Side-chain changes in a nanobody designed against a clan AA aspartic protease

The target was a clan AA aspartic protease from Acidimicrobiia, or possibly one domain of it.

Target sequence: MEVEVRLPPSDLDRYHSEGRIIPEPVRATGIIDTAAERTCVSAAIVDRLLLEPTRREDLATASGPRQSGIYYLMLQVGWREGQPPAPIPVTAYDAEVMGAEVLVGLDVLRHGRLVLRGPEGQFELFLPPTARTDP

Starting nanobody, numbered sequentially rather than by an antibody scheme: EVQLVESGGGLVQAGGSLRLSCAASGSTFSESYLGWYRQAPGKQRVVVASINPRGYALYSNSVKGRFTISRDNAKNTVYLQMNSLKPEDTAVYYCWLRSPSGTNYWGQGTQVTVSS

Here is the predicted structure of the unmutated complex.
């Protein structure tokens, strides 16, 4: 499925105030993974947005421990006819994503409804009409 | 605790080339974001190019295709290769470093003058 990744409003405001180049939102390929607790992004997404990590964490991999960046970003997924989805805030780590650029995990999926279209072999994700609800 | 020293500026004819260098002192260069800004007389300082720790670069539209930013982490140095220079590129060029802690550092600037 197609997704779009962009800077959070706070980073966008800071980049503007610092006179930095403002990266355009990145259109990317996404896969849904109901077994993943957290969304991850490829290094290419991090690069194209000049994302800065908020922290680093050790991630266990098949080839041993790997330190990954943790990034705060906005994700748009779950396109609907005639209405673009609102972007949602996501805290993601960087990792290699097999066959895609973004792996959409339960941190996102739990906020929406996931429908398997069995004959087409595709998933549709429906998120709330607004990107944000009051806490 | 980070100092940036630019060099390589000067006077050049339109169509010519210059290469700017910026040497950084202090730690964390390899984890830092780097860039070049410029300020023409009477104008605001504006971004020219930036490069992330992995070497991914972005450029302003006014210099895209003519300028190339690069970094050498072994020498703690960032470069700006400026080709096909125009009189409107005349400015003071400033090196910029953003540390992993989020602190911005600026060089003293180097003058580039492009004569027609």
């Amino acid at each position: 499925m197609e997704v779009e990744v962009r800077l959070p409003p706070s980073d966008l405001d800071r980049y503007h105030s610092e006179g930095r180049i403002i990266p355009e939102p990145v259109r990317a390929t996404g896969i849904i993974d109901t077994a993943a607790e957290r969304t991850c992004v490829s290094a290419a997404i991090v690069d194209r947005l000049l994302l800065e990590p908020t922290r680093r964490e050790d991630l266990a991999t098949a080839s041993g421990p790997r330190q990954s960046g943790i990034y705060y970003l906005m994700l748009q997924v779950g396109w609907r006819e005639g209405q673009p989805p609102a972007p949602i805030p996501v805290t993601a780590y960087d990792a290699e994503v097999m066959g895609a650029e973004v792996l959409v995990g339960l941190d996102v999926l739990r906020h929406g409804r996931l429908v398997l279209r069995g004959p087409e072999g595709q998933f549709e994700l429906f998120l709330p009409p607004t990107a944000r609800t009051d806490p | 605790e980070v100092q940036l020293v630019e060099s390589g500026g000067g006077l050049v004819q339109a169509g010519g080339s210059l290469r700017l260098s910026c040497a950084a002192s202090g730690s964390t260069f390899s984890e830092s974001y780097l860039g070049w800004y410029r300020q023409a007389p009477g104008k605001q300082r504006v971004v020219v190019a930036s490069i992330n720790p992995r070497g991914y670069a972005l450029y302003s539209n006014s210099v895209k295709g003519r300028f190339t930013i690069s970094r050498d982490n072994a020498k703690n140095t960032v470069y700006l290769q400026m080709n096909s220079l125009k009189p409107e590129d005349t400015a003071v060029y400033y090196c910029w470093l953003r540390s992993p802690s989020g602190t911005n550092y600026w060089g003293q600037g180097t003058q580039v003058t492009v004569s027609s």

All structures and binding effects described here were inferred by computation, and none was observed experimentally.

The first mutant combined Y56→H and Y59→S in the binder's CDR2. Y56 had rested against target D47 and R48, while Y59 only grazed target I21. The pair was predicted to be neutral, and the starting design remained the incumbent. Histidine kept the contact with D47 but not R48, and serine still grazed I21, suggesting that neither tyrosine was essential.

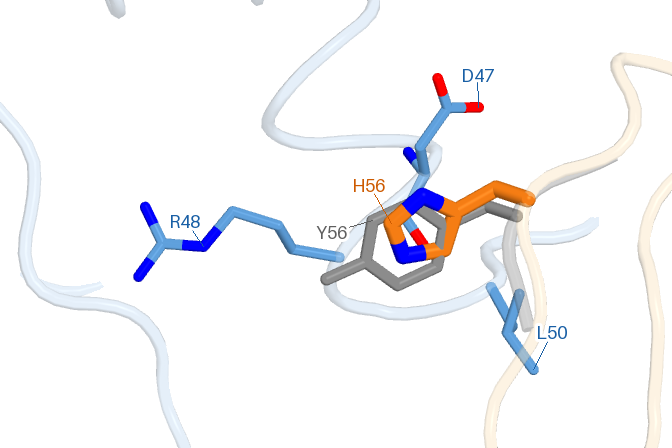
Y56→H beside target D47, R48 and L50, with the old side chain gray, the new one orange and target residues blue. In every panel, a dashed line is a polar contact in that particular model; some don't hold up in repeat predictions, and the text doesn't count them.

R54→L replaced a CDR2 arginine that lay against target D47, a helix residue, and formed a salt bridge with it. Predicted binding was far weaker. The model could not place the mutant reliably, so no new contacts could be read. Leucine has no charge to offer an aspartate, and loss of that pairing was the likely cause.

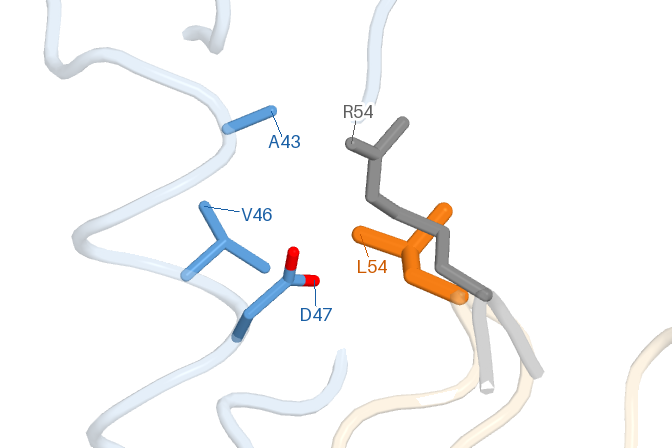
R54→L overlaid on the incumbent's pose, near target A43, V46 and D47.

In CDR3, R98→L changed an arginine with mixed surroundings: it formed salt bridges with target E18 and E52 and leaned on E52, but also sat near the positive charges of target R14 and R20. The change was predicted to be strongly deleterious, and no dependable complex emerged. Attraction to the glutamates probably mattered more than any relief from repulsion.

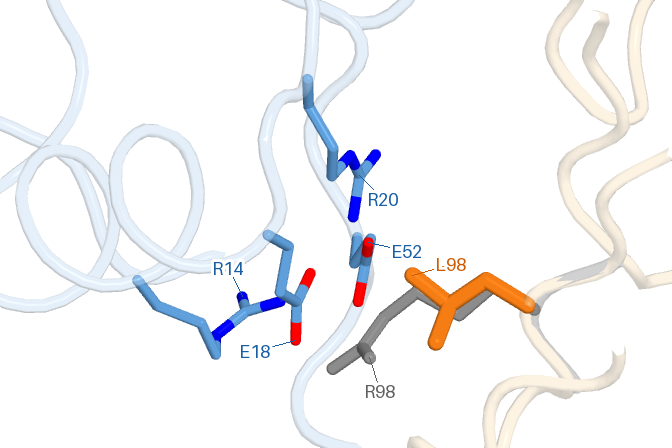
R98→L overlaid on the incumbent's pose, among target R14, E18, R20 and E52.

R54→T put a small polar residue in place of the arginine paired with target D47. By the model, this mutant was much less likely to bind, and its position on the target was uncertain. Threonine can form hydrogen bonds, but these apparently could not substitute for arginine's reach and charge.

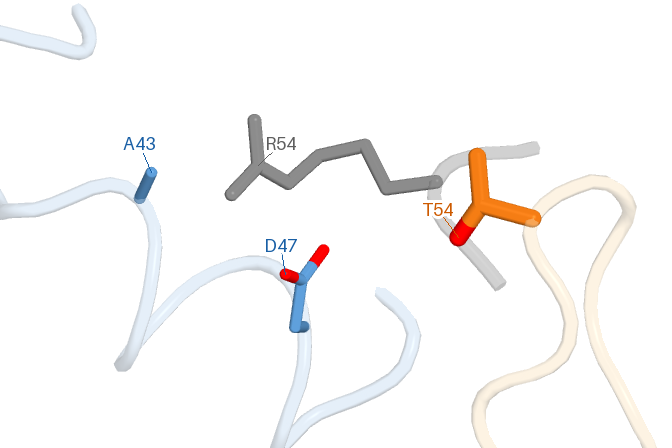
R54→T beside target A43 and D47.

The next mutant carried Y56→W, L58→I, Y59→M and R98→V. Binder L58 had sat on a hydrophobic patch formed by target loop residues I21, P23 and L50. Y56 had touched target D47 and R48, Y59 had brushed I21, and R98 had paired with both glutamates. Predicted binding fell sharply, with no trustworthy pose. Losing R98 could have been enough, given the result with leucine, but the effects of the changes could not be separated.

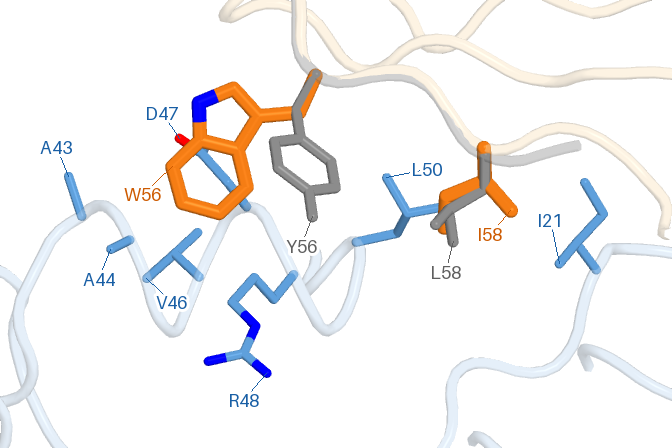
L58→I and Y56→W overlaid on the incumbent's pose, with target residues including I21, D47, R48 and L50.

S50→G, Y56→T, L58→I and R98→Y were then made together. Binder S50, in CDR2, had lightly touched target I21 and L50, while the other residues had met the D47 helix, the hydrophobic patch and the glutamates, respectively. The set was predicted to be highly deleterious, and the model settled on no clear arrangement. This again fitted a need for charge at binder position 98, without isolating it.

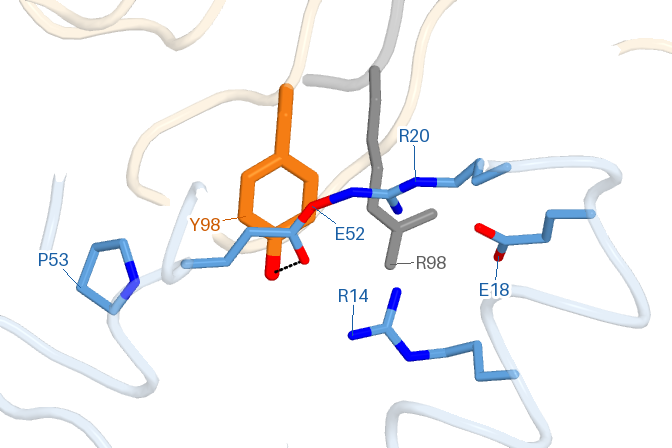
R98→Y among target R14, E18, R20, E52 and P53.

Another mutant paired L58→I, on the hydrophobic patch, with N104→D, at a CDR3 residue that had skimmed target E18. Predicted binding was weaker, so the starting design stayed. I58 reached target I21 and L50 but not P23, and D104 had no consistent partner. Binder N52 also stopped packing against target L50, as did binder R98 against target E52. Either looser packing or a new negative charge near E18 might have explained the loss.

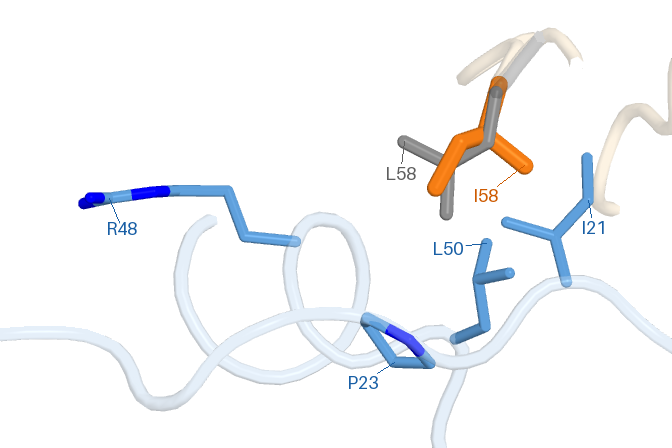
L58→I with target I21, P23, R48 and L50.

Y59→F removed only the hydroxyl from a residue at the edge of target I21. Predicted binding was essentially unchanged, and the change was not kept. Phenylalanine made the same faint contact, so the hydroxyl seemed to contribute little.

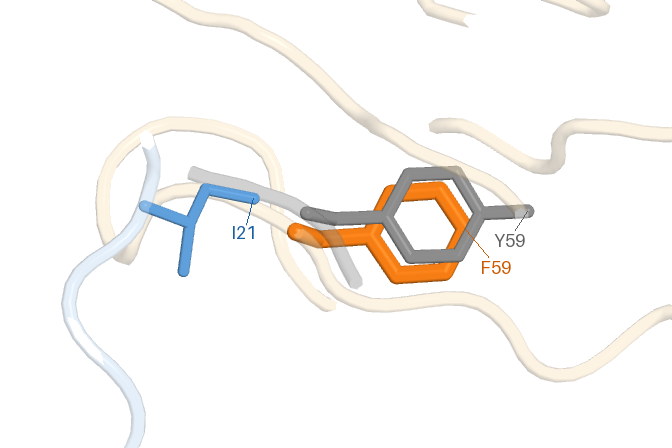
Y59→F next to target I21.

Y33→I in CDR1 was combined with L58→I. Y33 had lain against target L50 and E52 and hydrogen-bonded to the backbone of target L51, while L58 had covered the hydrophobic patch. Predicted binding was far stronger, and this mutant became the incumbent. I33 touched only E52, and I58 touched I21 and L50. Packing was also lost between binder N52 and target L50 and between binder R54 and target D47, although that salt bridge survived.

These thinner contacts did not explain the gain. Compact, branched side chains may have let the surfaces fit with less strain. L58→I had previously appeared only in mutants predicted to be deleterious, but Y33→I was never tried alone, so the credit belonged to the pair.

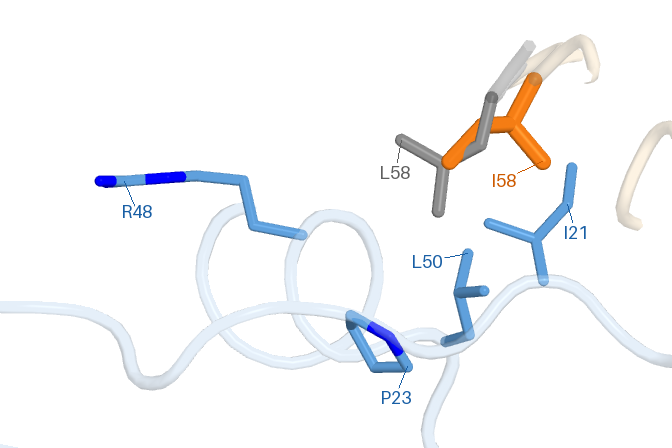
L58→I against target I21, P23, R48 and L50.

On that background, R54→W and Y59→M replaced the salt-bridge partner of target D47 and the tyrosine bordering target I21. The mutant was far less likely to bind, by the model, and could not be positioned with confidence. Since binder position 59 had tolerated other residues, the likelier cause was that tryptophan offered bulk without charge.

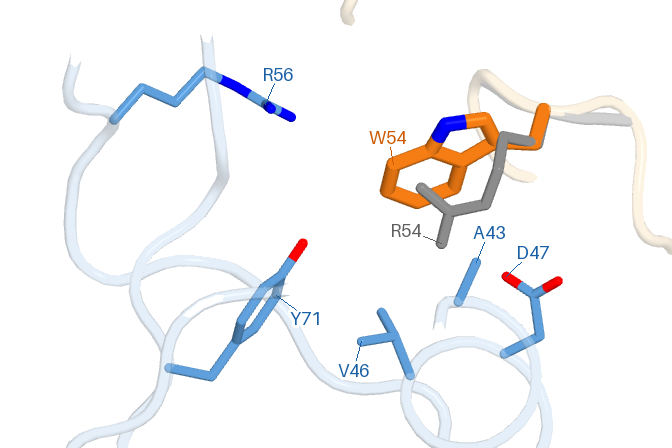
R54→W overlaid on the incumbent's pose, near target A43, V46, D47, R56 and Y71.

R98→Q exchanged the arginine, now packed against and salt-bridged to target E52, for an uncharged polar residue. This was predicted to be strongly deleterious and left no reliable pose. Glutamine retains some length and can donate hydrogen bonds, so the result strengthened the inference that charge, or arginine's full reach, was needed.

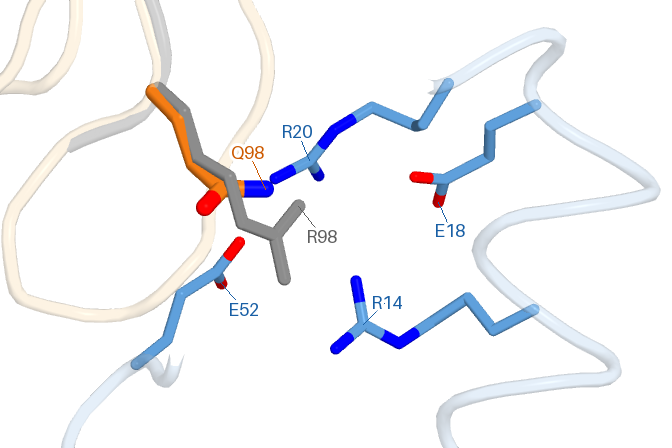
R98→Q overlaid on the incumbent's pose, among target R14, E18, R20 and E52.

N52→D, I58→L, Y59→D and N104→P came as a group. Binder N52 had hydrogen-bonded to target D47 and I58 had rested on target I21 and L50, while Y59 and N104 had grazed target I21 and E18, respectively. Predicted binding was much weaker, and the bound arrangement was unresolved. An aspartate facing D47 could have been repelled, though proline might also have distorted CDR3, and no single change could be blamed.

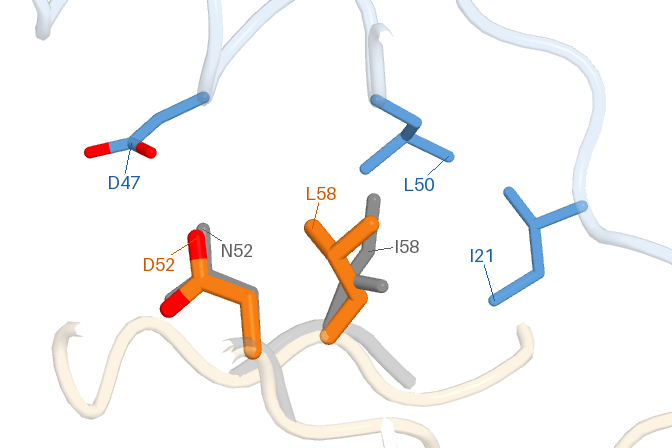
I58→L and N52→D overlaid on the incumbent's pose, with target I21, D47 and L50.

Y59→V put a small branched residue where tyrosine had made glancing contact with target I21. The change was predicted to be beneficial and was carried forward. Valine touched I21 just as lightly, and binder framework residue V47 lost its packing against target G19. The contacts offered no clear reason, although an indirect effect on the seating of CDR2 was possible.

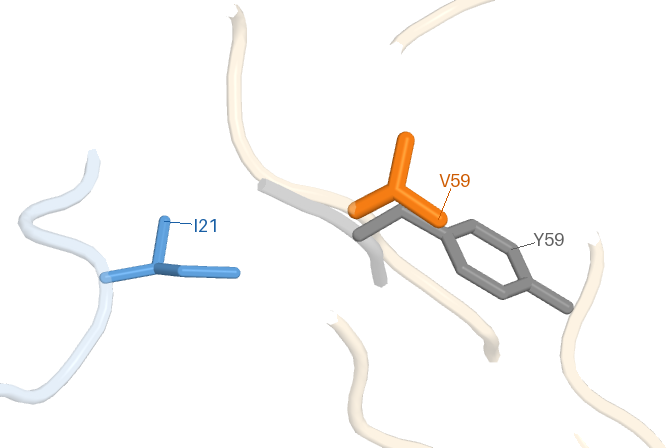
Y59→V next to target I21.

R54→L was tried again in the new incumbent, where the arginine lay against target A43 and formed its salt bridge with D47. Predicted binding dropped steeply, and the model found no convincing complex. The changes accumulated elsewhere had apparently not eased the dependence on this arginine.

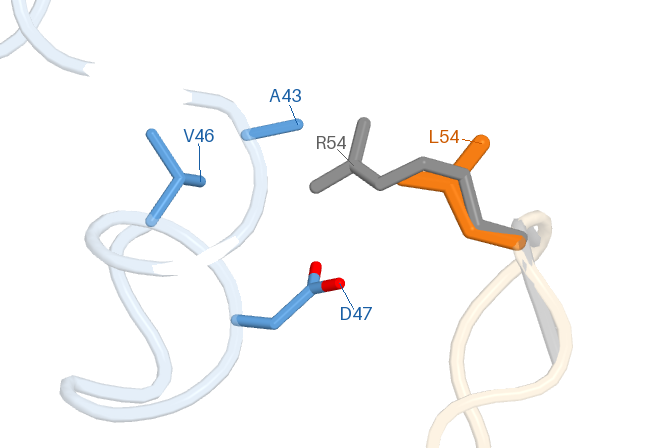
R54→L overlaid on the incumbent's pose, beside target A43, V46 and D47.

A further mutant combined N52→G, Y56→H, V59→S and G102→K. Binder N52 had hydrogen-bonded to target D47, Y56 had rested on target D47 and L50, V59 had brushed target I21, and G102 in CDR3 had lacked a steady partner. By the model, this mutant was more likely to bind, and it became the incumbent.

G52 scarcely reached D47 and L50, but H56 packed against target D47 and R48 and hydrogen-bonded to D47 through its own backbone. S59 still brushed I21, and K102 hydrogen-bonded to the backbone of target P53. Binder I33 gained packing with target L50, and binder S50 with I21. In the framework, Y37 traded a hydrogen bond to the backbone of target E18 for one to that of G19, while V47 lost its backbone bond with G19 and its packing against target R20. The pattern suggested a small reseating of the binder with an added CDR3 anchor, but no individual change could claim the benefit.

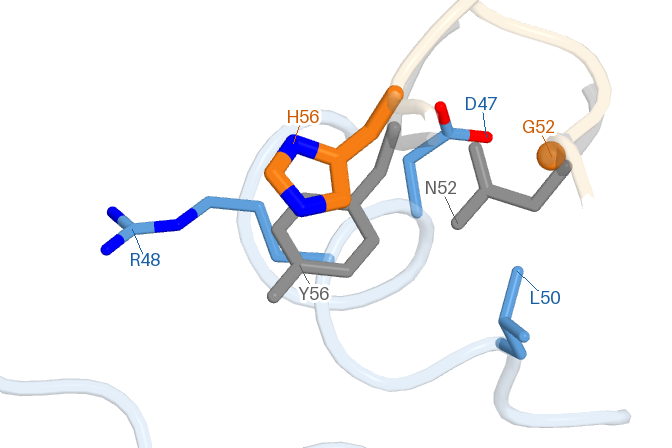
Y56→H and N52→G near target D47, R48 and L50, with the previous binder overlaid on the new pose.

R54→D was paired with S59→Y. R54 now lay against target A43 and D47 and bonded to D47 through its backbone, while S59 made marginal contact with target I21. The pair was predicted to be severely deleterious, with no credible pose. Although the incumbent showed no salt bridge here, a short acidic side chain would probably have lost packing and repelled D47. A contribution from the tyrosine could not be excluded.

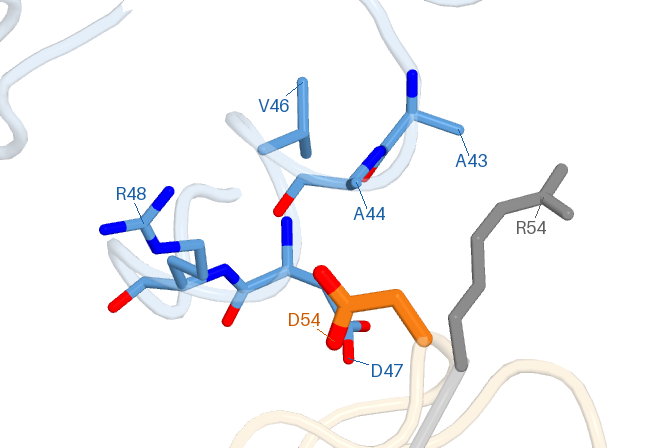
R54→D overlaid on the incumbent's pose, near target A43, A44, V46, D47 and R48.

The best design overall carried Y33→I, N52→G, Y56→H, L58→I, Y59→S and G102→K. Its interface was modelled with confidence, and its predicted binding was far stronger than that of the starting nanobody.

Final sequence: EVQLVESGGGLVQAGGSLRLSCAASGSTFSESILGWYRQAPGKQRVVVASIGPRGHAISSNSVKGRFTISRDNAKNTVYLQMNSLKPEDTAVYYCWLRSPSKTNYWGQGTQVTVSS

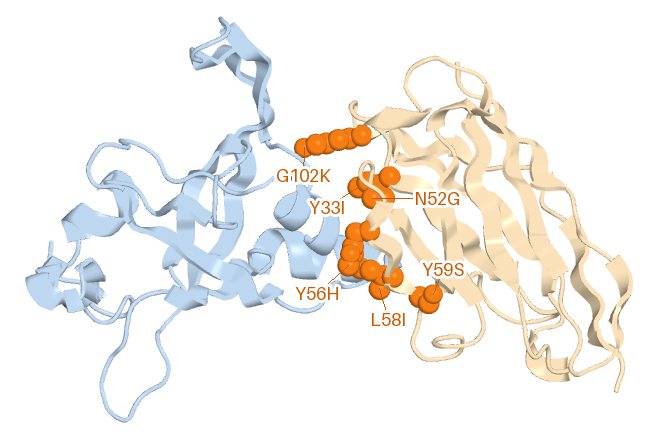
The whole final complex, with the target pale blue, the binder pale orange and side chains that differ from the start as orange spheres.

Above all, the predictions favored arginines at binder positions 54 and 98, facing target D47 and E52, respectively. They also favored isoleucines together at binder positions 33 and 58, covering target I21, P23 and L50 between them. In the best design, the backbone of binder residues 54 to 56 hydrogen-bonded to D47 and K102 reached the backbone of target P53, although G52, H56, S59 and K102 were supported only as a set. Binder Y37, V47 and W96 met the target loop from G19 to I21 and were never varied. Binder position 59 was peripheral and tolerant, with valine preferred to tyrosine in a direct comparison.

The clearest thing to avoid was replacing either arginine, since every mutant that did so had far weaker predicted binding. Added acidic residues near target D47 or E18 also appeared disfavored, though they were only ever tested alongside other changes.